Side-chain replacements in a minibinder against a DUF1828 protein

The target was a DUF1828 domain-containing protein from Acidithiobacillus thiooxidans.

Target sequence: MDVKIFAHNGRMLIKSPFSFADCDPLLLYVEKRPDGIVRLTDGGRIRTYLRDENTSSSKGDLEKRIQHILKHMGVGVQEKDGQIFMDVSQDQIRSAVFQLSETIARLMDALER

Starting binder: SEAALEALLLAAEFIIVEEGITSEEDFRAAMRRLAEQVEEGEDEDLPSVAEVFRDLEENHPESYAEYERRVEELIAARQ

Modelled complex:
Amino acid sequence: MDVKIFAHNGRMLIKSPFSFADCDPLLLYVEKRPDGIVRLTDGGRIRTYLRDENTSSSKGDLEKRIQHILKHMGVGVQEKDGQIFMDVSQDQIRSAVFQLSETIARLMDALER
Amino acid sequence: SEAALEALLLAAEFIIVEEGITSEEDFRAAMRRLAEQVEEGEDEDLPSVAEVFRDLEENHPESYAEYERRVEELIAARQ
Repeated sequence: MDVKIFAHNGRMLIKSPFSFADCDPLLLYVEKRPDGIVRLTDGGRIRTYLRDENTSSSKGDLEKRIQHILKHMGVGVQEKDGQIFMDVSQDQIRSAVFQLSETIARLMDALER
Repeated sequence: SEAALEALLLAAEFIIVEEGITSEEDFRAAMRRLAEQVEEGEDEDLPSVAEVFRDLEENHPESYAEYERRVEELIAARQ
């Protein structure tokens, strides 16, 4: 198994194999939902980063790029807290880890440009 | 504690599926391997699944018994 898993505060956490700029690891949060569906989220990492980087003069263009990436990757946004998420079956968790991690990487790259 | 049990069961099911576990012996071997993993510095504040499992076994025997029962059911479903 090439990912590390933790259990904390009633949630399973998966350390993504993806590396990002700073030394902070990317942790994905995993929770069980009704009907055997599992939701993976970024824990709000992207929303927090966007708030900290709100000085862009081309804000409208950035928002279009963000929505394009989310739509292309099949990633949703939780309305109440802005966490990005994927809902998958139990046997799809590994692929969802990589898909959500790739989405976050693309979003971070868009923000740096 | 019920939330902690559910998190452990979600992790157990993930491991069982990913490693193709079909026996309790194979499951215990997988958990032993996870317990031997070295955490990186940034991860030192988070208990690994194996550490949480060991704590449950030692300090919360009723929850451990329920966990064992449900893990056995998960493994049996794959046979």

All structures and binding outcomes here were predictions, with no experimental measurements behind them.

In the first trial, E to W at position 40 and L to N at position 46 weakened predicted binding. Both lay in a binder loop, which traded an acid for a large aromatic and a hydrophobic side chain for an amide. Neither this variant nor the starting binder could be placed reliably on the target, so contacts offered no explanation. The starting binder remained the template, meaning the best design so far.

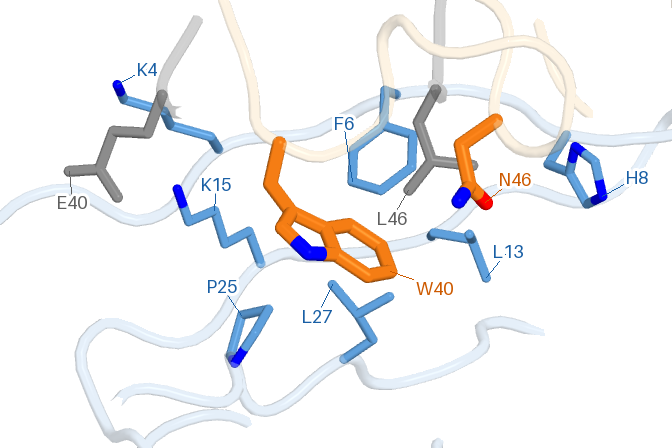
Binder replacements L to N at 46 and E to W at 40 near target F6, H8, L13 and L27, with old side chains gray, new ones orange and target residues blue. Each close-up shows one of several predicted models, with close polar atoms joined by dashes; the description keeps to bonds found in a majority of the models.

The next trial modeled L to A at position 34 with E to Q at position 40, and the pair appeared to impair binding. It shortened a side chain in the binder's second helix and neutralized the loop acid. The docking stayed too uncertain to blame either change.

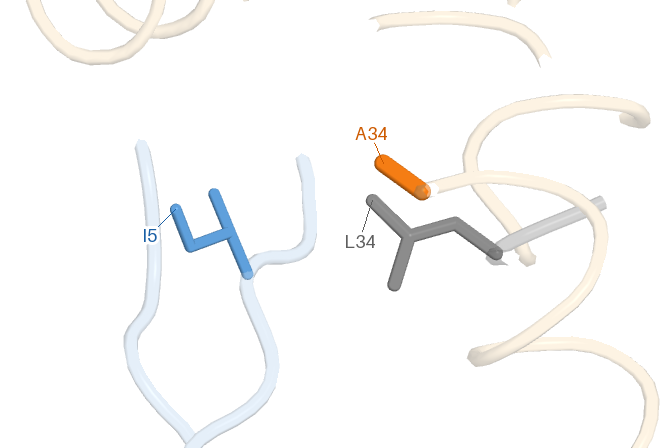
L to A at binder position 34, beside target I5.

When L to F at position 10 and E to R at position 40 were introduced, binding was predicted to weaken. An aromatic ring in the first helix and a charge reversal in the loop still left the binder without a defined place on the target.

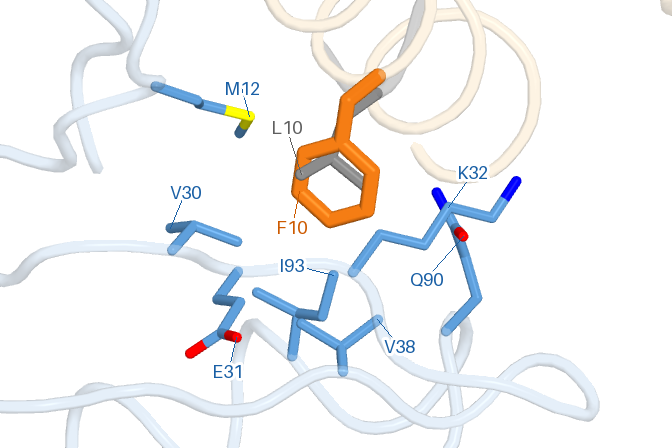
L to F at binder position 10, near target M12, V30, E31 and K32.

Adding F to G at position 14, again with E to R at position 40, was expected to make binding weaker. Glycine removed a large hydrophobic surface and might have destabilized the first helix, although there was no dependable complex to check that against.

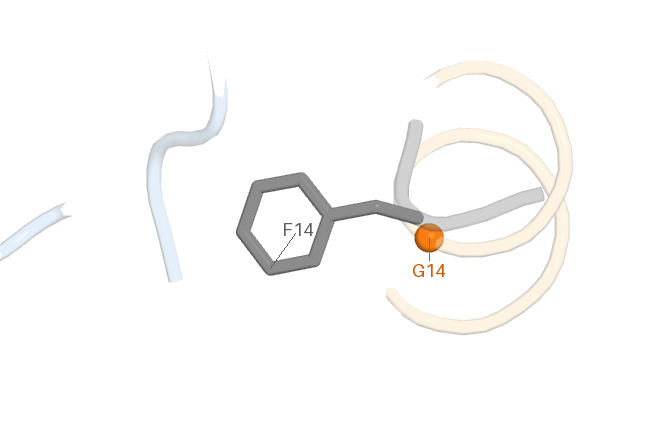
F to G at binder position 14, with the old binder laid onto the new pose.

With A to E at position 7, L to F at position 8 and E to L at position 13, the modeled binder engaged the target worse than the template did. These replacements redistributed charge and hydrophobic bulk along the first helix without settling how it docked.

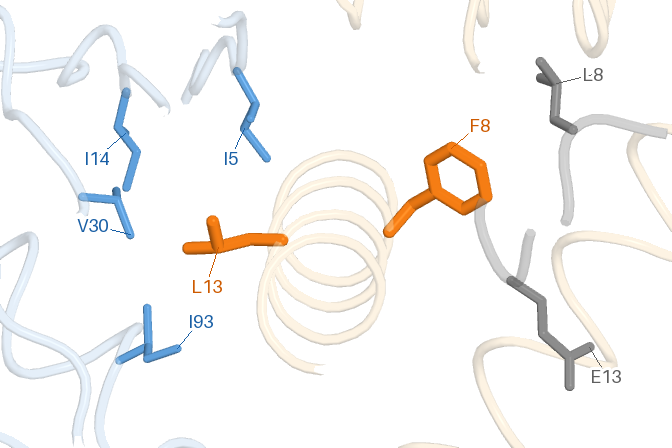
E to L at binder position 13 and L to F at 8, near target I5, I14, V30 and I93, with the old binder laid onto the new pose.

E to Q at position 19 and V to I at position 38 lowered predicted binding. The first helix lost a charge and the loop gained a slightly larger branched side chain. No trustworthy contacts emerged to show why this hurt.

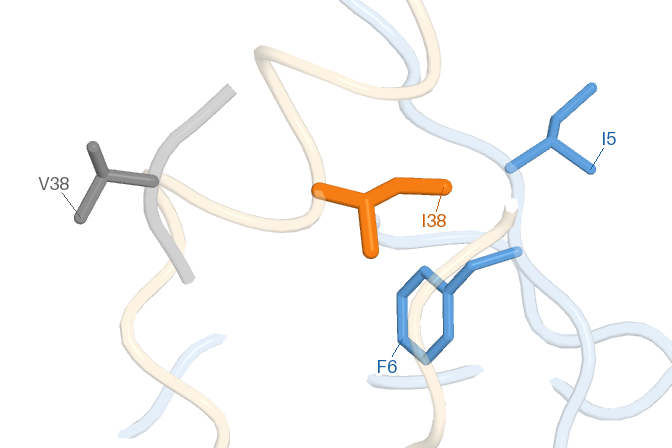
V to I at binder position 38, near target I5 and F6, with the old binder superposed on the new pose.

Modeled next were E to F at position 18 and E to V at position 42, which appeared to impair binding. Two acids, in the first helix and the loop respectively, became hydrophobic, but the extra nonpolar surface did not produce a clear binding mode.

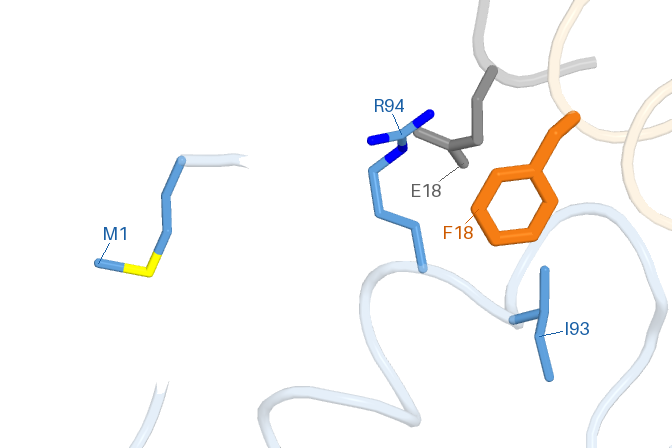
E to F at binder position 18, near target M1, I93 and R94.

When L to S at position 10 and E to Y at position 13 went in, predicted binding fell. The first helix swapped a hydrophobic residue for a small polar one and an acid for an aromatic. Placement remained unresolved, and the starting binder was still the template.

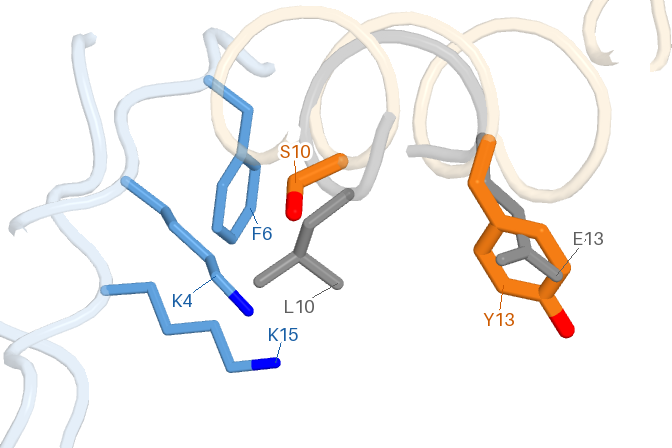
L to S at binder position 10 and E to Y at 13, near target K4, F6 and K15, with the old binder superposed on the new pose.

Adding L to Q at position 34 and E to P at position 39 was expected to make binding tighter. The binder now had a defined position on the target. Its Q34, in the second helix, hydrogen-bonded to the backbone of target V3 and I5 and packed against I5, while its loop residue P39 only grazed target K4. Unlike leucine, glutamine has a side chain that can satisfy exposed backbone groups along a strand, which plausibly helped fix the orientation. Proline might also have stiffened the loop, so the credit could not be divided. Both entered the template.

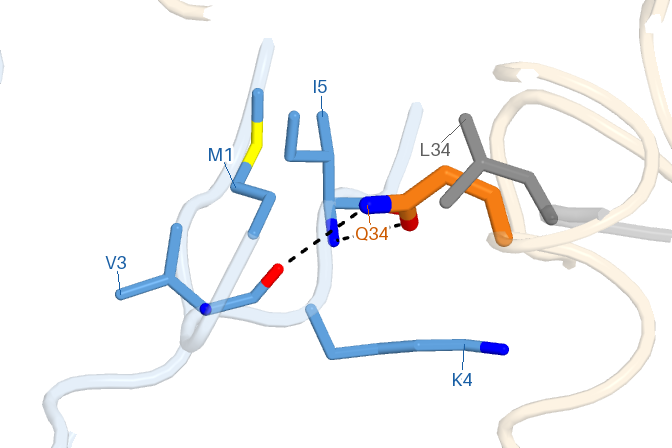
L to Q at binder position 34, alongside target M1, V3, K4 and I5.

With I to L at position 15 and V to M at position 52, predicted engagement was far worse than the template's. Binder I15, in the first helix, had rested against target M1 and I5, and binder V52, in the third, against target A7. The variant no longer docked reliably and was dropped. Both replacements were still hydrophobic, suggesting that shape mattered at one or both sites.

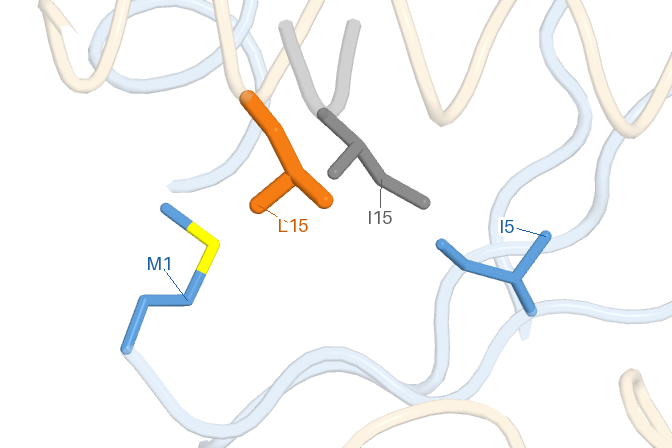
I to L at binder position 15, beside target M1 and I5.

A to D at position 7, A to E at position 35 and L to R at position 46 greatly weakened predicted binding. Binder A7 had touched target G10 and R11, binder L46 had packed against target F6 and H8, and binder A35, in the second helix, had no consistent partner. Putting charges at two nonpolar contact positions could explain why the defined binding mode disappeared. The template was unchanged.

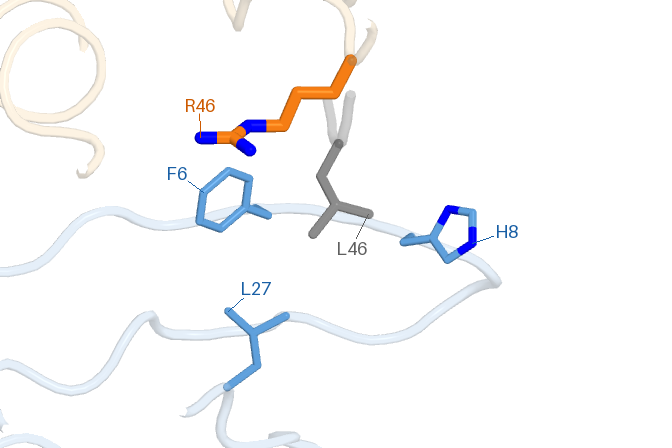
L to R at binder position 46, near target F6, H8 and L27, with the variant laid onto the template's pose.

The next model carried E to R at position 18, L to M at position 46 and P to D at position 47, and binding appeared severely impaired. Binder E18 had lain against target M1 and R94, so an arginine there might have been repelled by R94. In the binder loop, L46 had contacted target F6 and H8, and P47 had shared a backbone hydrogen bond with target A7. The variant lost its reliable placement, with no single cause isolated, and was discarded.

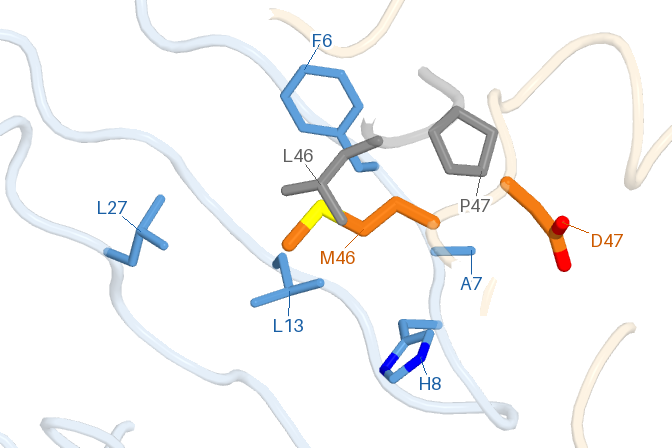
L to M at binder position 46 and P to D at 47, near target F6, A7, H8, L13 and L27.

When A to P at position 7 and V to R at position 17 were introduced, predicted binding improved. Binder P7 kept alanine's contacts with target G10 and R11 and added target A7 and M12. Proline often disrupts helices, but fairly early in this one its compact ring might have offered useful packing. Further along, binder V17 had touched target D91, whereas R17 lay against target Q90, a polar neighborhood that plausibly suited arginine better. Both replacements were carried forward.

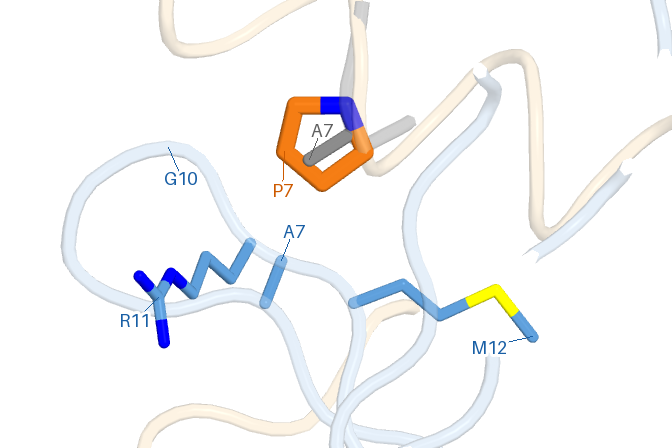
A to P at binder position 7, beside target A7, G10, R11 and M12.

Adding P to K at position 47, S to P at position 48 and F to Y at position 53 made computed binding tighter. Binder K47 kept the backbone hydrogen bond to target A7, an interaction that did not involve its side chain. Binder S48 had only brushed target residues 4 to 7, while P48 packed against target F6, as proline rings often do with aromatics. Position 53, in the third helix, had no steady contact before or after.

Elsewhere, binder E36 gained packing with target K4 and F6 and a salt bridge to target K15. Binder A11, E13 and I15 lost packing with target M12, Q90 and M1, respectively. The benefit might therefore have come from a broader reseating of the binder. All three replacements joined the template.

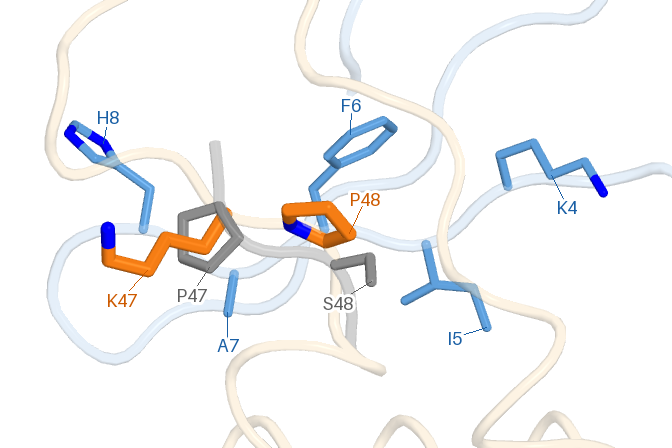
P to K at binder position 47 and S to P at 48, along target K4 through H8.

With P to V at position 7, E to P at position 13 and V to I at position 49, the target was predicted to be engaged less well than by the template. Binder V7 kept proline's partners. Binder E13 had made a salt bridge to target K32 and a hydrogen bond to target Q90, but P13 merely packed against Q90. Binder I49, in the third helix, retained valine's backbone hydrogen bond and packing with target I5 but lost target F6.

Binder F14 also lost target M12 and I14, and binder Q34 its hydrogen bond to target I5, although binder A11 and D45 gained contacts with target M12 and H8, respectively. A mid-helix proline that erased polar interactions was a likely culprit, though it was not tested alone. None of these was kept.

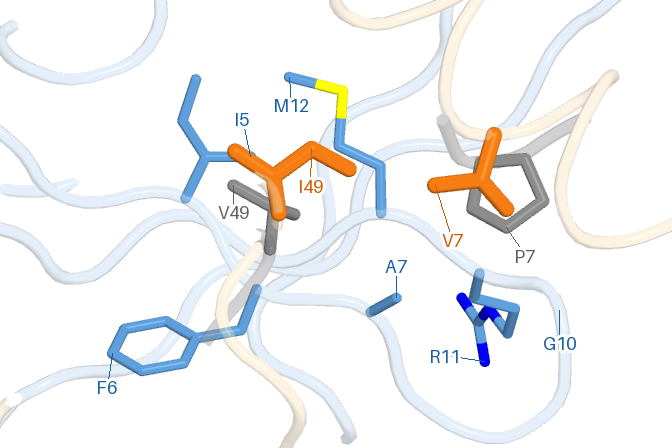
P to V at binder position 7 and V to I at 49, near target I5, F6, G10, R11 and M12.

I to H at position 15 and P to W at position 48 sharply weakened predicted binding. Binder I15 had packed against target I5, and binder P48 against target F6, whereas the variant had no dependable fit. Histidine might have been too polar or the wrong shape, and tryptophan too bulky beside the target strand. The template stayed as it was.

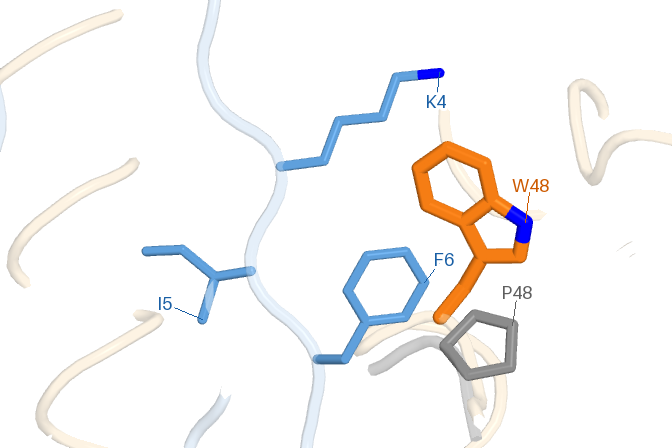
P to W at binder position 48, near target K4, I5 and F6.

E to K at position 6 was then modeled with V to I at position 49, and binding appeared enhanced. In the binder's first helix, E6 had lacked a steady partner and K6 just reached target G10. Binder I49 again kept the backbone bond and packing with target I5 while giving up target F6. Binder P7 and L10 gained packing with target A7 and K32, respectively, and binder V38 lost target F6. These small shifts did not clearly explain the gain, and isoleucine at 49 had also appeared in a losing combination. Both replacements were kept.

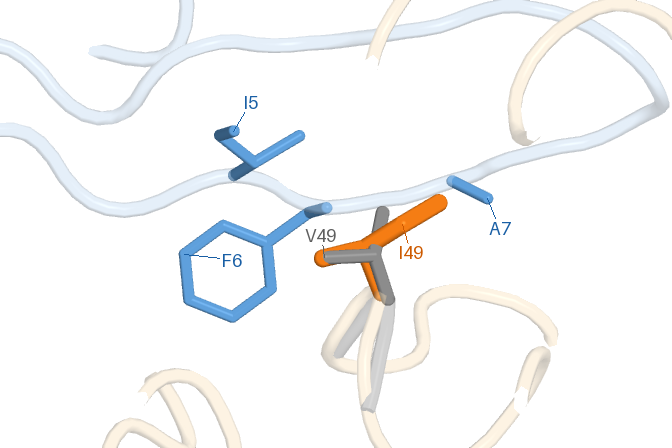
V to I at binder position 49, beside target I5, F6 and A7.

That design was the best overall, with a confidently modeled interface and far better predicted binding than the start.

Final binder: SEAALKPLLLAAEFIIREEGITSEEDFRAAMRRQAEQVPEGEDEDLKPIAEVYRDLEENHPESYAEYERRVEELIAARQ

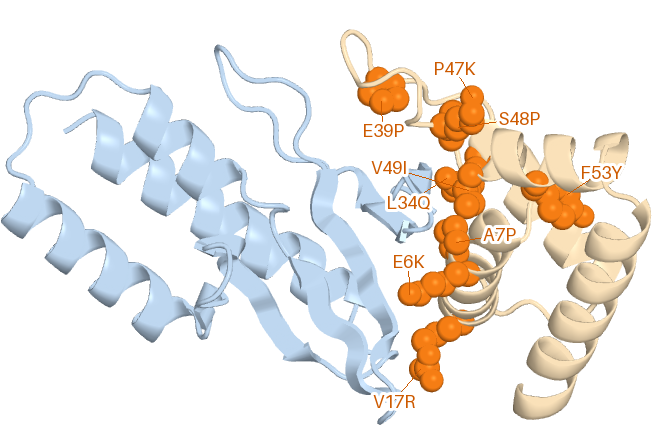
The whole final complex, with the target pale blue, the binder pale orange and side chains that differ from the start as orange spheres.

The predictions favored a binder that combined hydrogen bonds to the target's backbone around V3 to A7 with close hydrophobic packing. Binder Q34 supplied a side-chain amide, while the backbones of binder K47 and I49 paired with target A7 and I5. In the binder loop, compact prolines at 39 and 48 and a leucine at 46 gathered around target F6, with the leucine also reaching target H8, L13 and L27.

Along the binder's first helix, the favored face was nonpolar, with P7 against target G10 to M12, L10 against target M12 and V30 to K32, and A11 and I15 against target I5. Binder F14 spanned a hydrophobic patch including target V3, I5, M12, I14 and I93. Charged side chains suited the rim, where binder E13 and E18 formed salt bridges with target K32 and R94, and binder R17 met target Q90 and D91.

The predictions disfavored combinations that replaced binder I15 or L46, removed the ring at 14 or the acids at 13 and 18, or put an acid at 7 or tryptophan at 48. Because every trial changed several residues, these preferences applied most firmly to the combinations tried.